# Substitutions in a nanobody against Terriglobus DsbC

The most distinctive residue at this site is a loop cysteine, lying a few positions after another cysteine and just ahead of two prolines. It belongs to the target, the disulphide bond corrector protein DsbC from Terriglobus, and the binder was a 126-residue nanobody.

Target sequence: MRKVLAALAVLLISTAGATAQRPGSVQWSASVKPSAHAGEYVVELHADVESGWHVYSAKQAPGGPLPLVIRVEQGAPFSLDGAITGSNPIQHHDASFNLDTEYFTGTFLLDVPVKSTTQGPGDVPLAVRFQMCSDTTCMPPRTIHLVAKVNAS

Starting nanobody: EVQLVESGGGLVQAGDSLRLSCTASGRTDSIFAMAWFRQAPGKEREFVSVIQWESGFTDYADSVRGRFSISADSAKNTVYLQMNSLKPEDTAVYYCAVKGWGRGRGYRDVDAYAHWGQGTQVTVSS

Predicted structure:
């Protein structure tokens, strides 16, 4: 029916703002890997970074983009228990900061070793502070809160 | 928008100390670094000091290194410039400025800073 032409005109006007620059995004998830040792667990932290953006690694010189920081939430019966490993970051000299930087693009994984203060398995609540940039701009640093689920049922 | 308010300027004698403060308000999550610049009469605005308060990174112009100290109280969105052993050549209007997360220019470049305070006068008599 020709009544759709009025809706098309409204759509043409309303979509002009859709081409504006938008903040970058990253999708985070986390789970607790199976463990052969009571009290020692590994959280697998997964990230999917929007194309054209990158997330800085935990190893950053001061004065530039902020490093990735992973913490177990206060009050949880877990603590960090060793070096974080996983995907290899990209090495890059950043002329804007005049610093060597390390970052991740696309999909990446981090293995976060944790120790249980109660010796038992359980869901591990985490805080992840991260910063992401494109070639032209950076987002302010953000902290997200995740719960790494143990496979229970 | 970020708004900046400086305070602490005044008239002092050579050898005295003075502490400037700058409080940021508004969209303070957009702040990458805060800096002090100064402008003496008839001169261009020149870099004094910078702090990136999240990392603790600081830098100083050579003319003030060892005499001035920059610090921050992030809970109050405030940076401080402690100025010790003041000299007549430190006489200037001191400006607080904010560098956002945009890329391109270094910390010492006046053009890297998008938001400025109104300035506070520091006068050091001999």
């Amino acid at each position: 029916m020709r009544k759709v032409l009025a809706a098309l005109a409204v759509l043409l006007i309303s979509t002009a703002g859709a081409t504006a620059q938008r903040p970058g995004s990253v999708q985070w998830s986390a789970s607790v890997k199976p463990s052969a040792h009571a009290g020692e667990y590994v959280v697998e932290l997964h990230a999917d970074v929007e194309s054209g953006w990158h997330v800085y690694s935990a190893k950053q010189a001061p004065g530039g983009p902020l490093p990735l920081v992973i913490r177990v939430e206060q009050g949880a019966p877990f603590s960090l228990d060793g070096a974080i490993t996983g995907s290899n970051p990209i090495q890059h000299h950043d002329a804007s900061f005049n610093l060597d930087t390390e970052y991740f693009t696309g999909t990446f994984l981090l293995d976060v070793p944790v120790k249980s203060t109660t010796q038992g398995p359980g869901d591990v609540p985490l805080a992840v502070r991260f910063q992401m940039c494109s070639d032209t701009t950076c987002m302010p640093p953000r902290t997200i809160h995740l719960v790494a689920k143990v496979n229970a049922s | 928008e970020v708004q900046l308010v400086e305070s602490g300027g005044g008239l002092v004698q050579a050898g005295d100390s003075l502490r400037l403060s700058c409080t940021a308000s508004g969209r303070t999550d957009s702040i990458f670094a805060m800096a002090w610049f100064r402008q003496a009469p008839g001169k261009e605005r020149e870099f004094v000091s910078v702090i990136q308060w999240e990392s603790g990174f600081t830098d100083y112009a050579d003319s003030v290194r060892g005499r001035f100290s920059i610090s921050a109280d992030s809970a109050k969105n405030t940076v401080y410039l402690q100025m010790n052993s003041l000299k007549p050549e430190d006489t200037a209007v001191y400006y607080c400025a904010v560098k956002g997360w945009g890329r391109g220019r270094g910390y010492r470049d006046v053009d890297a800073y998008a938001h400025w305070g109104q300035g506070t006068q520091v006068t050091v008599s001999s």

The structures and the direction of every binding change were predicted by computation, and none was confirmed by measurement. Numbering is sequential along each chain, with no antibody scheme applied.

In the starting model, the nanobody's CDR3 reached that cysteine, C138, with W101 and R103, and R103 also formed a salt bridge with target D94. Binder residues F32, Q52, F57 and Y107 gathered around the target's P62–G64 loop, while binder E54 lay against target L66. Each mutant was made from the running best and compared with it.

## G106H

G106H was predicted to be favorable for binding the target. The CDR3 glycine had made no steady contact, whereas histidine brushed target S96, F97 and N98. Binder F32 gained contact with target G63, and binder Y107 lost its hydrogen bond and packing there. Such light contacts explain little, so replacing a flexible glycine may have helped by shaping the loop. G106H was carried forward.

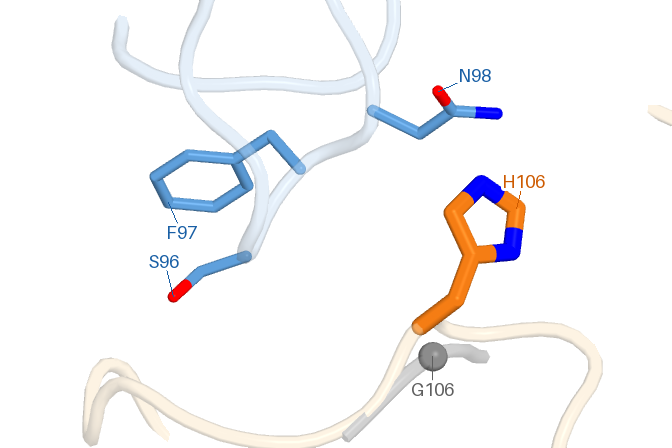
G106H beside target S96, F97 and N98, with the old side chain in gray, the new one in orange and target residues in blue. Each close-up shows one of several predicted models, with close polar atoms joined by dashes; only those that persist from model to model count as bonds in the text.

## F32L

Versus the running best, F32L was predicted to bind far worse. The CDR1 phenylalanine had rested against target G63, G64 and F97, and with leucine the complex could not be placed reliably. Branched leucine may have fitted this spot poorly, though that does not show that a ring was required. The mutant was dropped.

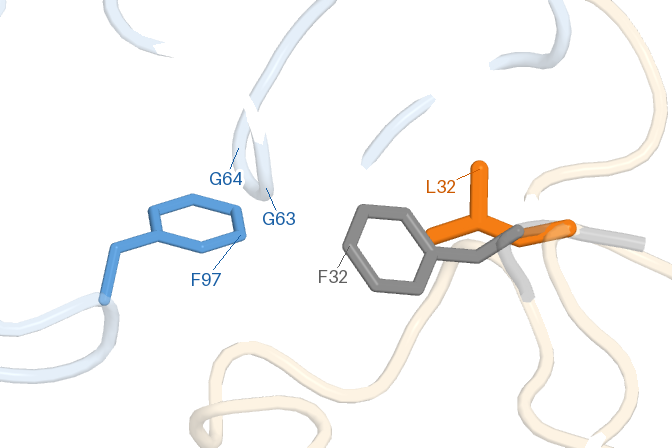
F32L with target G63, G64 and F97.

## W101M

The W101M substitution sharply reduced predicted affinity for the target. This CDR3 tryptophan had spread across target L66, Q131, P140 and P141, and the methionine mutant gave no trustworthy binding mode. Proline rings stack well against aromatic faces, so a thin, flexible chain probably could not replace the broad indole. W101 stayed.

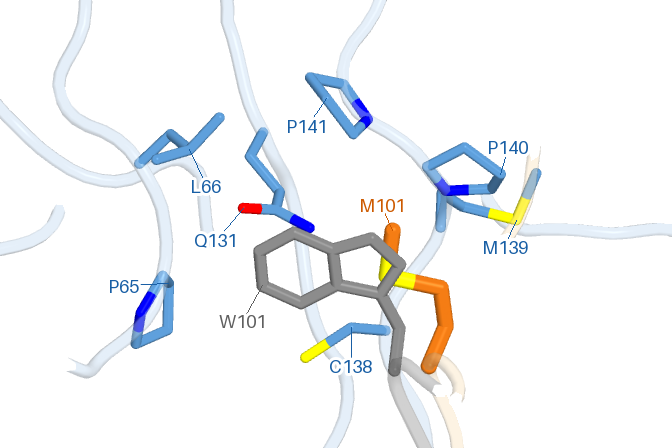
W101M among target L66, Q131, C138, P140 and P141.

## S55A and R103K

The predicted consequence of S55A with R103K was weakened binding. In CDR2, alanine grazed target L66 just as serine had. In CDR3, lysine kept the salt bridge to target D94, but its backbone hydrogen bond partner changed from target D135 to S134, and it lost arginine's packing against T137 and C138.

New contacts with target C133 and the T136 and C138 backbone did not compensate. Arginine's flat, multi-donor tip may suit this loop better, but the loss cannot be assigned to either substitution alone. Neither was kept.

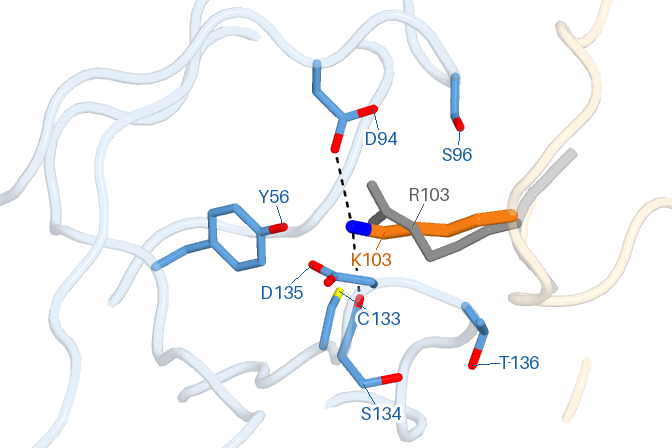
R103K with target D94, S96 and the stretch from C133 to T136.

## Y107F

Y107F came out favorable in the binding prediction. The CDR3 tyrosine had by now only skimmed target G63, while phenylalanine settled against it. Binder S55 gained packing with target P62 and a hydrogen bond to the G63 backbone, and binder W101 reached G64, although binder R103 loosened its hold on D135 and C138. Removing the hydroxyl plausibly let the nanobody sit closer to the glycine loop. This became the running best.

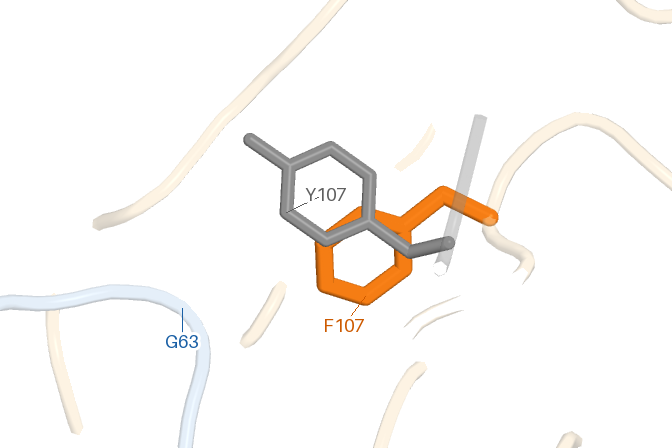
Y107F next to target G63.

## K99L

Against the running best, K99L was expected to bind far worse. This CDR3 lysine had no steady target contact, yet leucine left the docking uncertain. The contacts offer no explanation, though the lysine may support CDR3 from within the nanobody. It was retained.

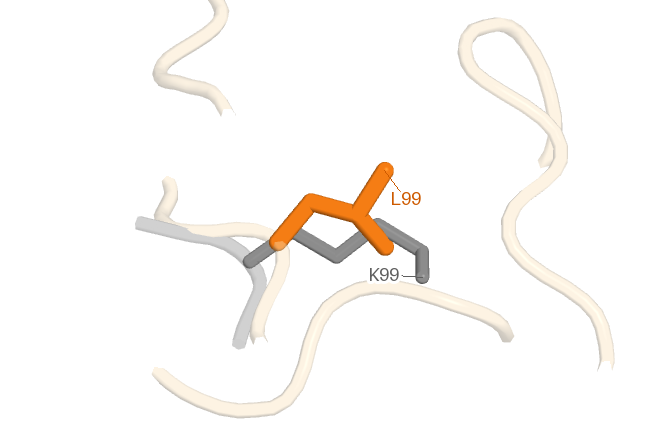
K99L, with no target residue close enough to be drawn.

## R103Y and R105M

Together, R103Y and R105M greatly reduced predicted affinity. R103 had paired with target D94 and lain along S96, F97 and D135–T137. R105, also in CDR3, had hydrogen bonded to the backbone of target P62 and G63 and contacted F97.

No reliable complex emerged for the mutant. Tyrosine cannot form a salt bridge and methionine's side chain cannot donate to backbone carbonyls, so either could have been responsible. Both arginines stayed.

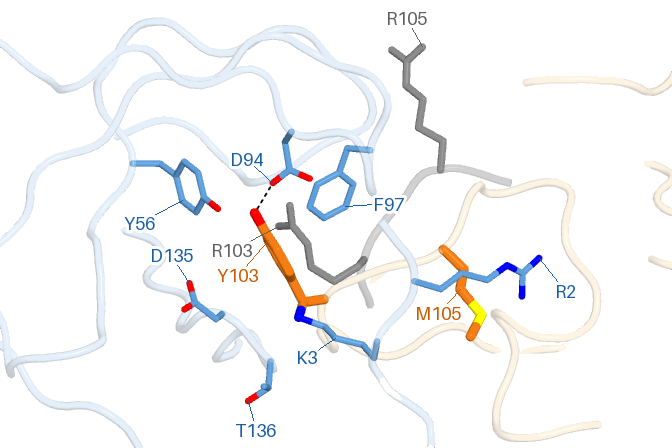
R103Y and R105M, with target residues including Y56, D94, F97, D135 and T136.

## G104E and R105E

The computed consequence of G104E with R105E was severely weakened binding. G104 in CDR3 had lightly touched target S96 and F97, and R105 had bonded to the P62 and G63 backbone. With glutamate at both positions, the binding mode was unresolved. Carboxylates are poor partners for backbone carbonyls, and losing glycine may also have strained the loop. The pair was discarded.

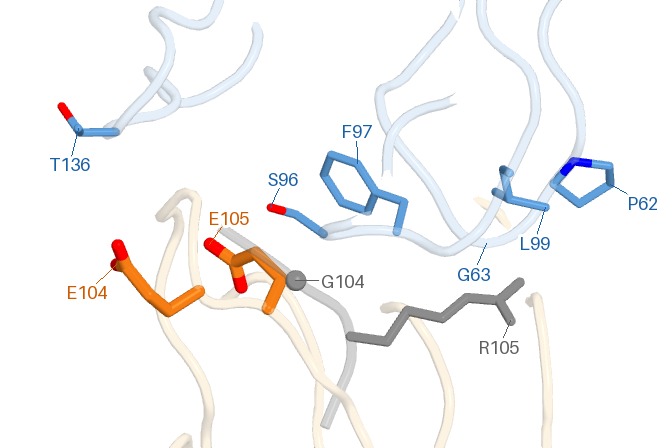
G104E and R105E near target P62, G63, S96 and F97.

## G102Y

G102Y was strongly unfavorable for predicted binding. The CDR3 glycine had sat just within reach of target F97 and C138, whereas tyrosine only grazed T137. Binder W101 and R103 gained contacts at target C138 and D135, but binder S55 lost P62 and G63, and W101 lost G64. The large ring probably did not fit and drew the nanobody off the glycine loop. It was not kept.

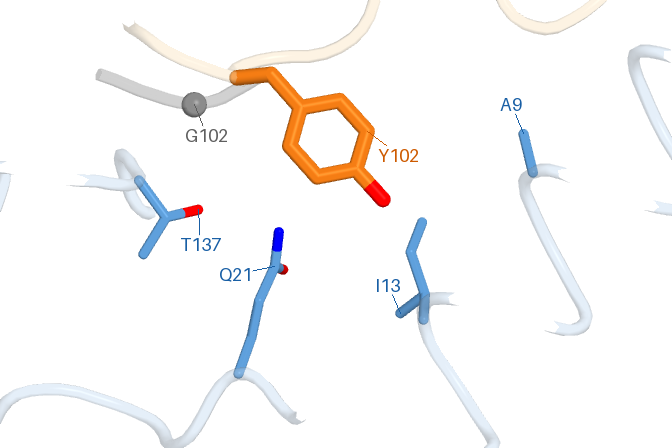
G102Y with target A9, I13, Q21 and T137, the old binder laid onto the new pose.

## F107W

Compared with the running best, F107W was modelled to bind worse. Tryptophan still met target G63, but binder S55 lost its hydrogen bond there. Binder R103 regained a bond to the target D135 backbone while losing contact with S96 and F97. The larger ring seemed to unsettle its neighbors without reaching anything new, and F107 stayed.

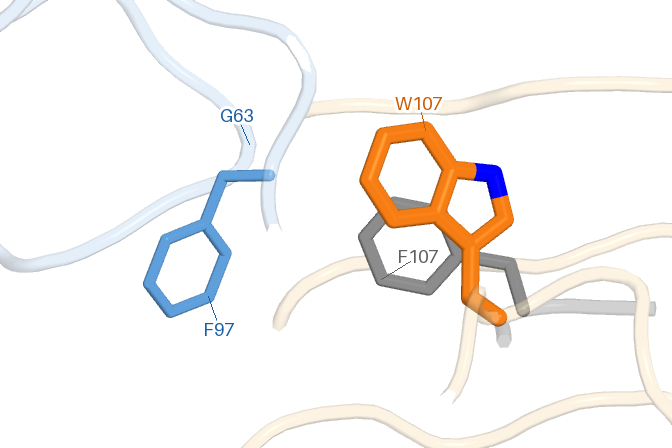
F107W with target G63 and F97.

## G104R and F107L

The G104R and F107L substitutions jointly reduced predicted affinity. Where glycine had made only light contact, arginine formed a salt bridge with target D94 and hydrogen bonds to S96 and the S134 and D135 backbone. Leucine kept phenylalanine's contact with target G63.

However, the nanobody shifted, and binder F32 came away from target G63, G64 and F97. The new arginine may have competed with binder R103 for the same site, although leucine's share is unknown. Despite its attractive new contacts, the mutant was dropped.

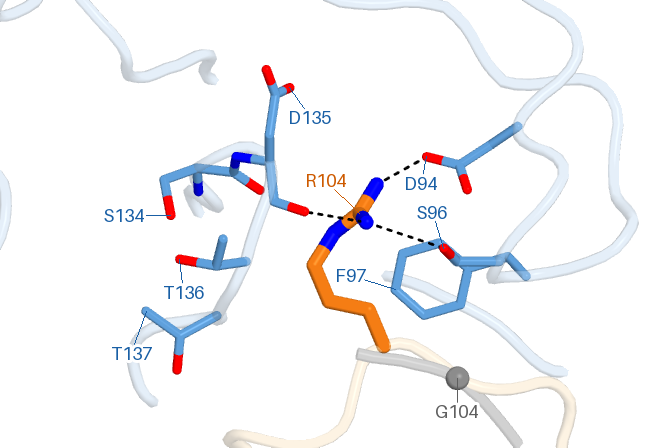
G104R with target D94, S96, F97 and S134 to T137.

## E54L and R103I

The expected consequence of E54L with R103I was much weaker binding. E54 in CDR2 had lain against target L66 and paired with R129, while R103 had paired with target D94. The mutant had no dependable placement. Hydrophobic side chains can replace neither salt bridge, which was a likely cause, but the individual costs were not separated. Neither substitution was kept.

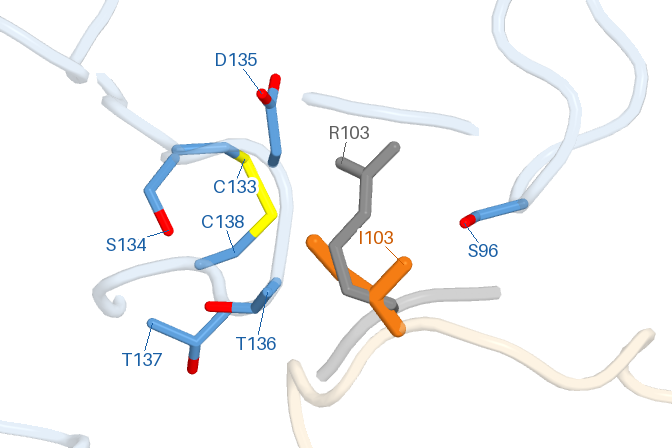
R103I with target S96 and the stretch from C133 to C138.

## G104N

G104N was predicted to be unfavorable. Asparagine lost even glycine's faint contact with target S96 and F97, and neighboring binder R105 no longer packed against target G63. This suggested that the position mattered for loop shape, since glycine allows backbone angles that most residues find costly. G104 stayed.

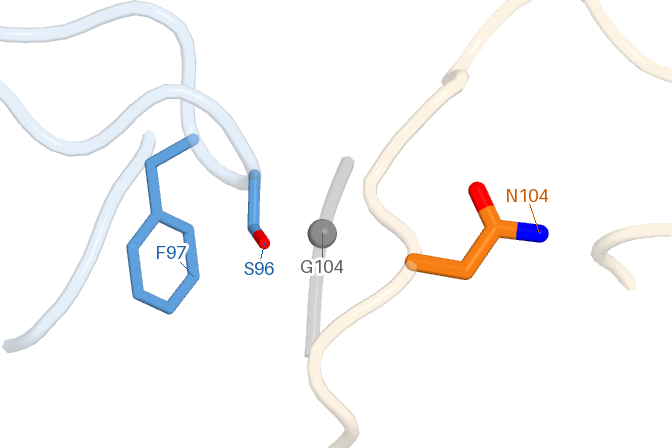
G104N near target S96 and F97.

## F32Q and G102T

Versus the running best, F32Q with G102T was predicted to bind far better. Glutamine gave up phenylalanine's packing against target G63 and G64 and only brushed F97. Threonine kept glycine's light contact with target F97 and C138. The gains appeared at binder R103, which added hydrogen bonds to target Y56 and the D135 backbone and packed against C138, though it left S96 and binder R105 left F97.

The pair may have seated CDR3 better, with threonine small enough to fit where tyrosine had not. Neither substitution was tested alone, so neither gets the credit. Both were carried forward.

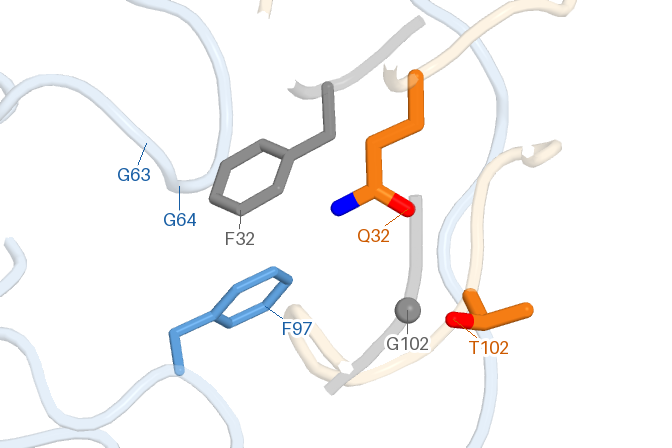
F32Q and G102T with target G63, G64 and F97.

## F57Y

The F57Y substitution was about neutral with respect to predicted affinity. Both rings lay against target P62 and G63 from CDR2, and the added hydroxyl apparently found no partner. The running best kept F57.

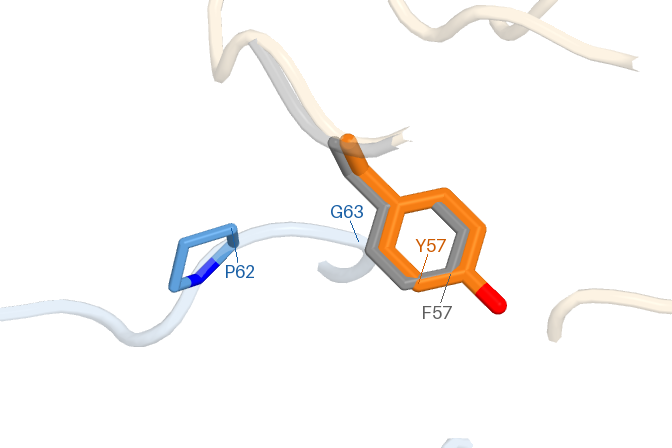
F57Y against target P62 and G63.

## F107Q

The modelled consequence of F107Q was greatly weakened binding. Phenylalanine had only light contact with target G63 in this background, and glutamine had no steady contact. The nanobody shifted toward target C138 and P141, while its Q52, E54 and S55 lost interactions with target G64, R129 and P62, respectively. The ring probably helped to position the binding loops, and it was retained.

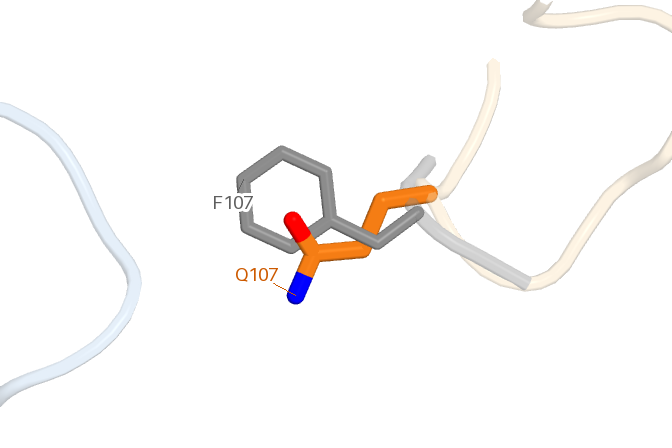
F107Q, with the old binder laid onto the new pose and no target residue close enough to be drawn.

## G104L

G104L was computed to be strongly unfavorable for binding. Leucine pressed against target S96 and F97, which glycine had only skimmed. However, binder R103 lost its Y56 hydrogen bond and F97 contact, and binder S55 lost its bond to target G63. As with the other replacements here, a side chain seemed to disturb the surrounding interface. The mutant was dropped.

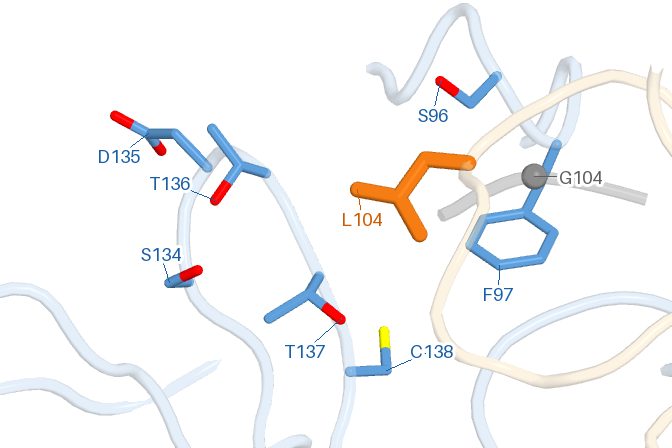
G104L with target S96, F97 and S134 to C138.

## What this target wants from a binder

The overall best design carried F32Q, G102T, G106H and Y107F. It was predicted to bind far better than the starting nanobody, with a confidently modelled interface.

Final nanobody: EVQLVESGGGLVQAGDSLRLSCTASGRTDSIQAMAWFRQAPGKEREFVSVIQWESGFTDYADSVRGRFSISADSAKNTVYLQMNSLKPEDTAVYYCAVKGWTRGRHFRDVDAYAHWGQGTQVTVSS

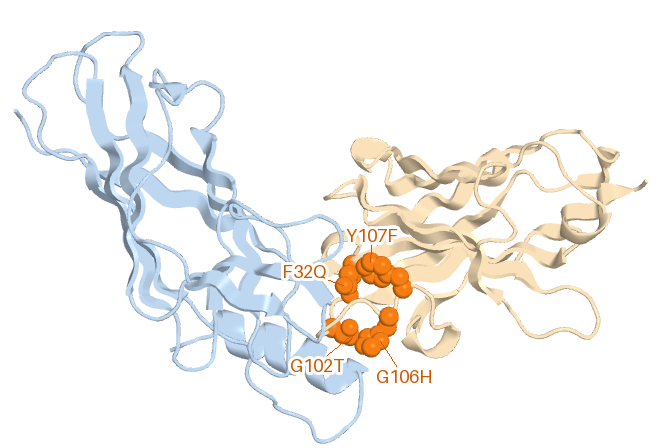
The whole final complex, with the target in pale blue, the binder in pale orange and side chains that differ from the start as orange spheres.

The predictions favor a broad aromatic, binder W101, across target P65, L66, Q131, P140 and P141. They also favor arginine at binder 103, linking target D94 and Y56 to the D135–C138 loop, although its replacements were only tested in pairs. Binder E54 supplied the complementary charge for target R129.

The target's P62–G64 loop suited hydrogen bond donors aimed at its backbone, here binder Q52, S55 and R105, along with phenylalanine or tyrosine at binder 57. Behind these contacts, the models preferred binder K99, G104, H106 and F107, plus Q32 and T102 as a pair.

The predictions argue against leucine at binder 32 or 99, methionine at 101, a bulky ring at 102, any tested side chain at 104, and a larger or more polar residue at 107. They also disfavor the combinations that removed the charge-paired or backbone-binding arginines. Extra contacts at a substituted position were a poor guide when they came at the expense of established ones.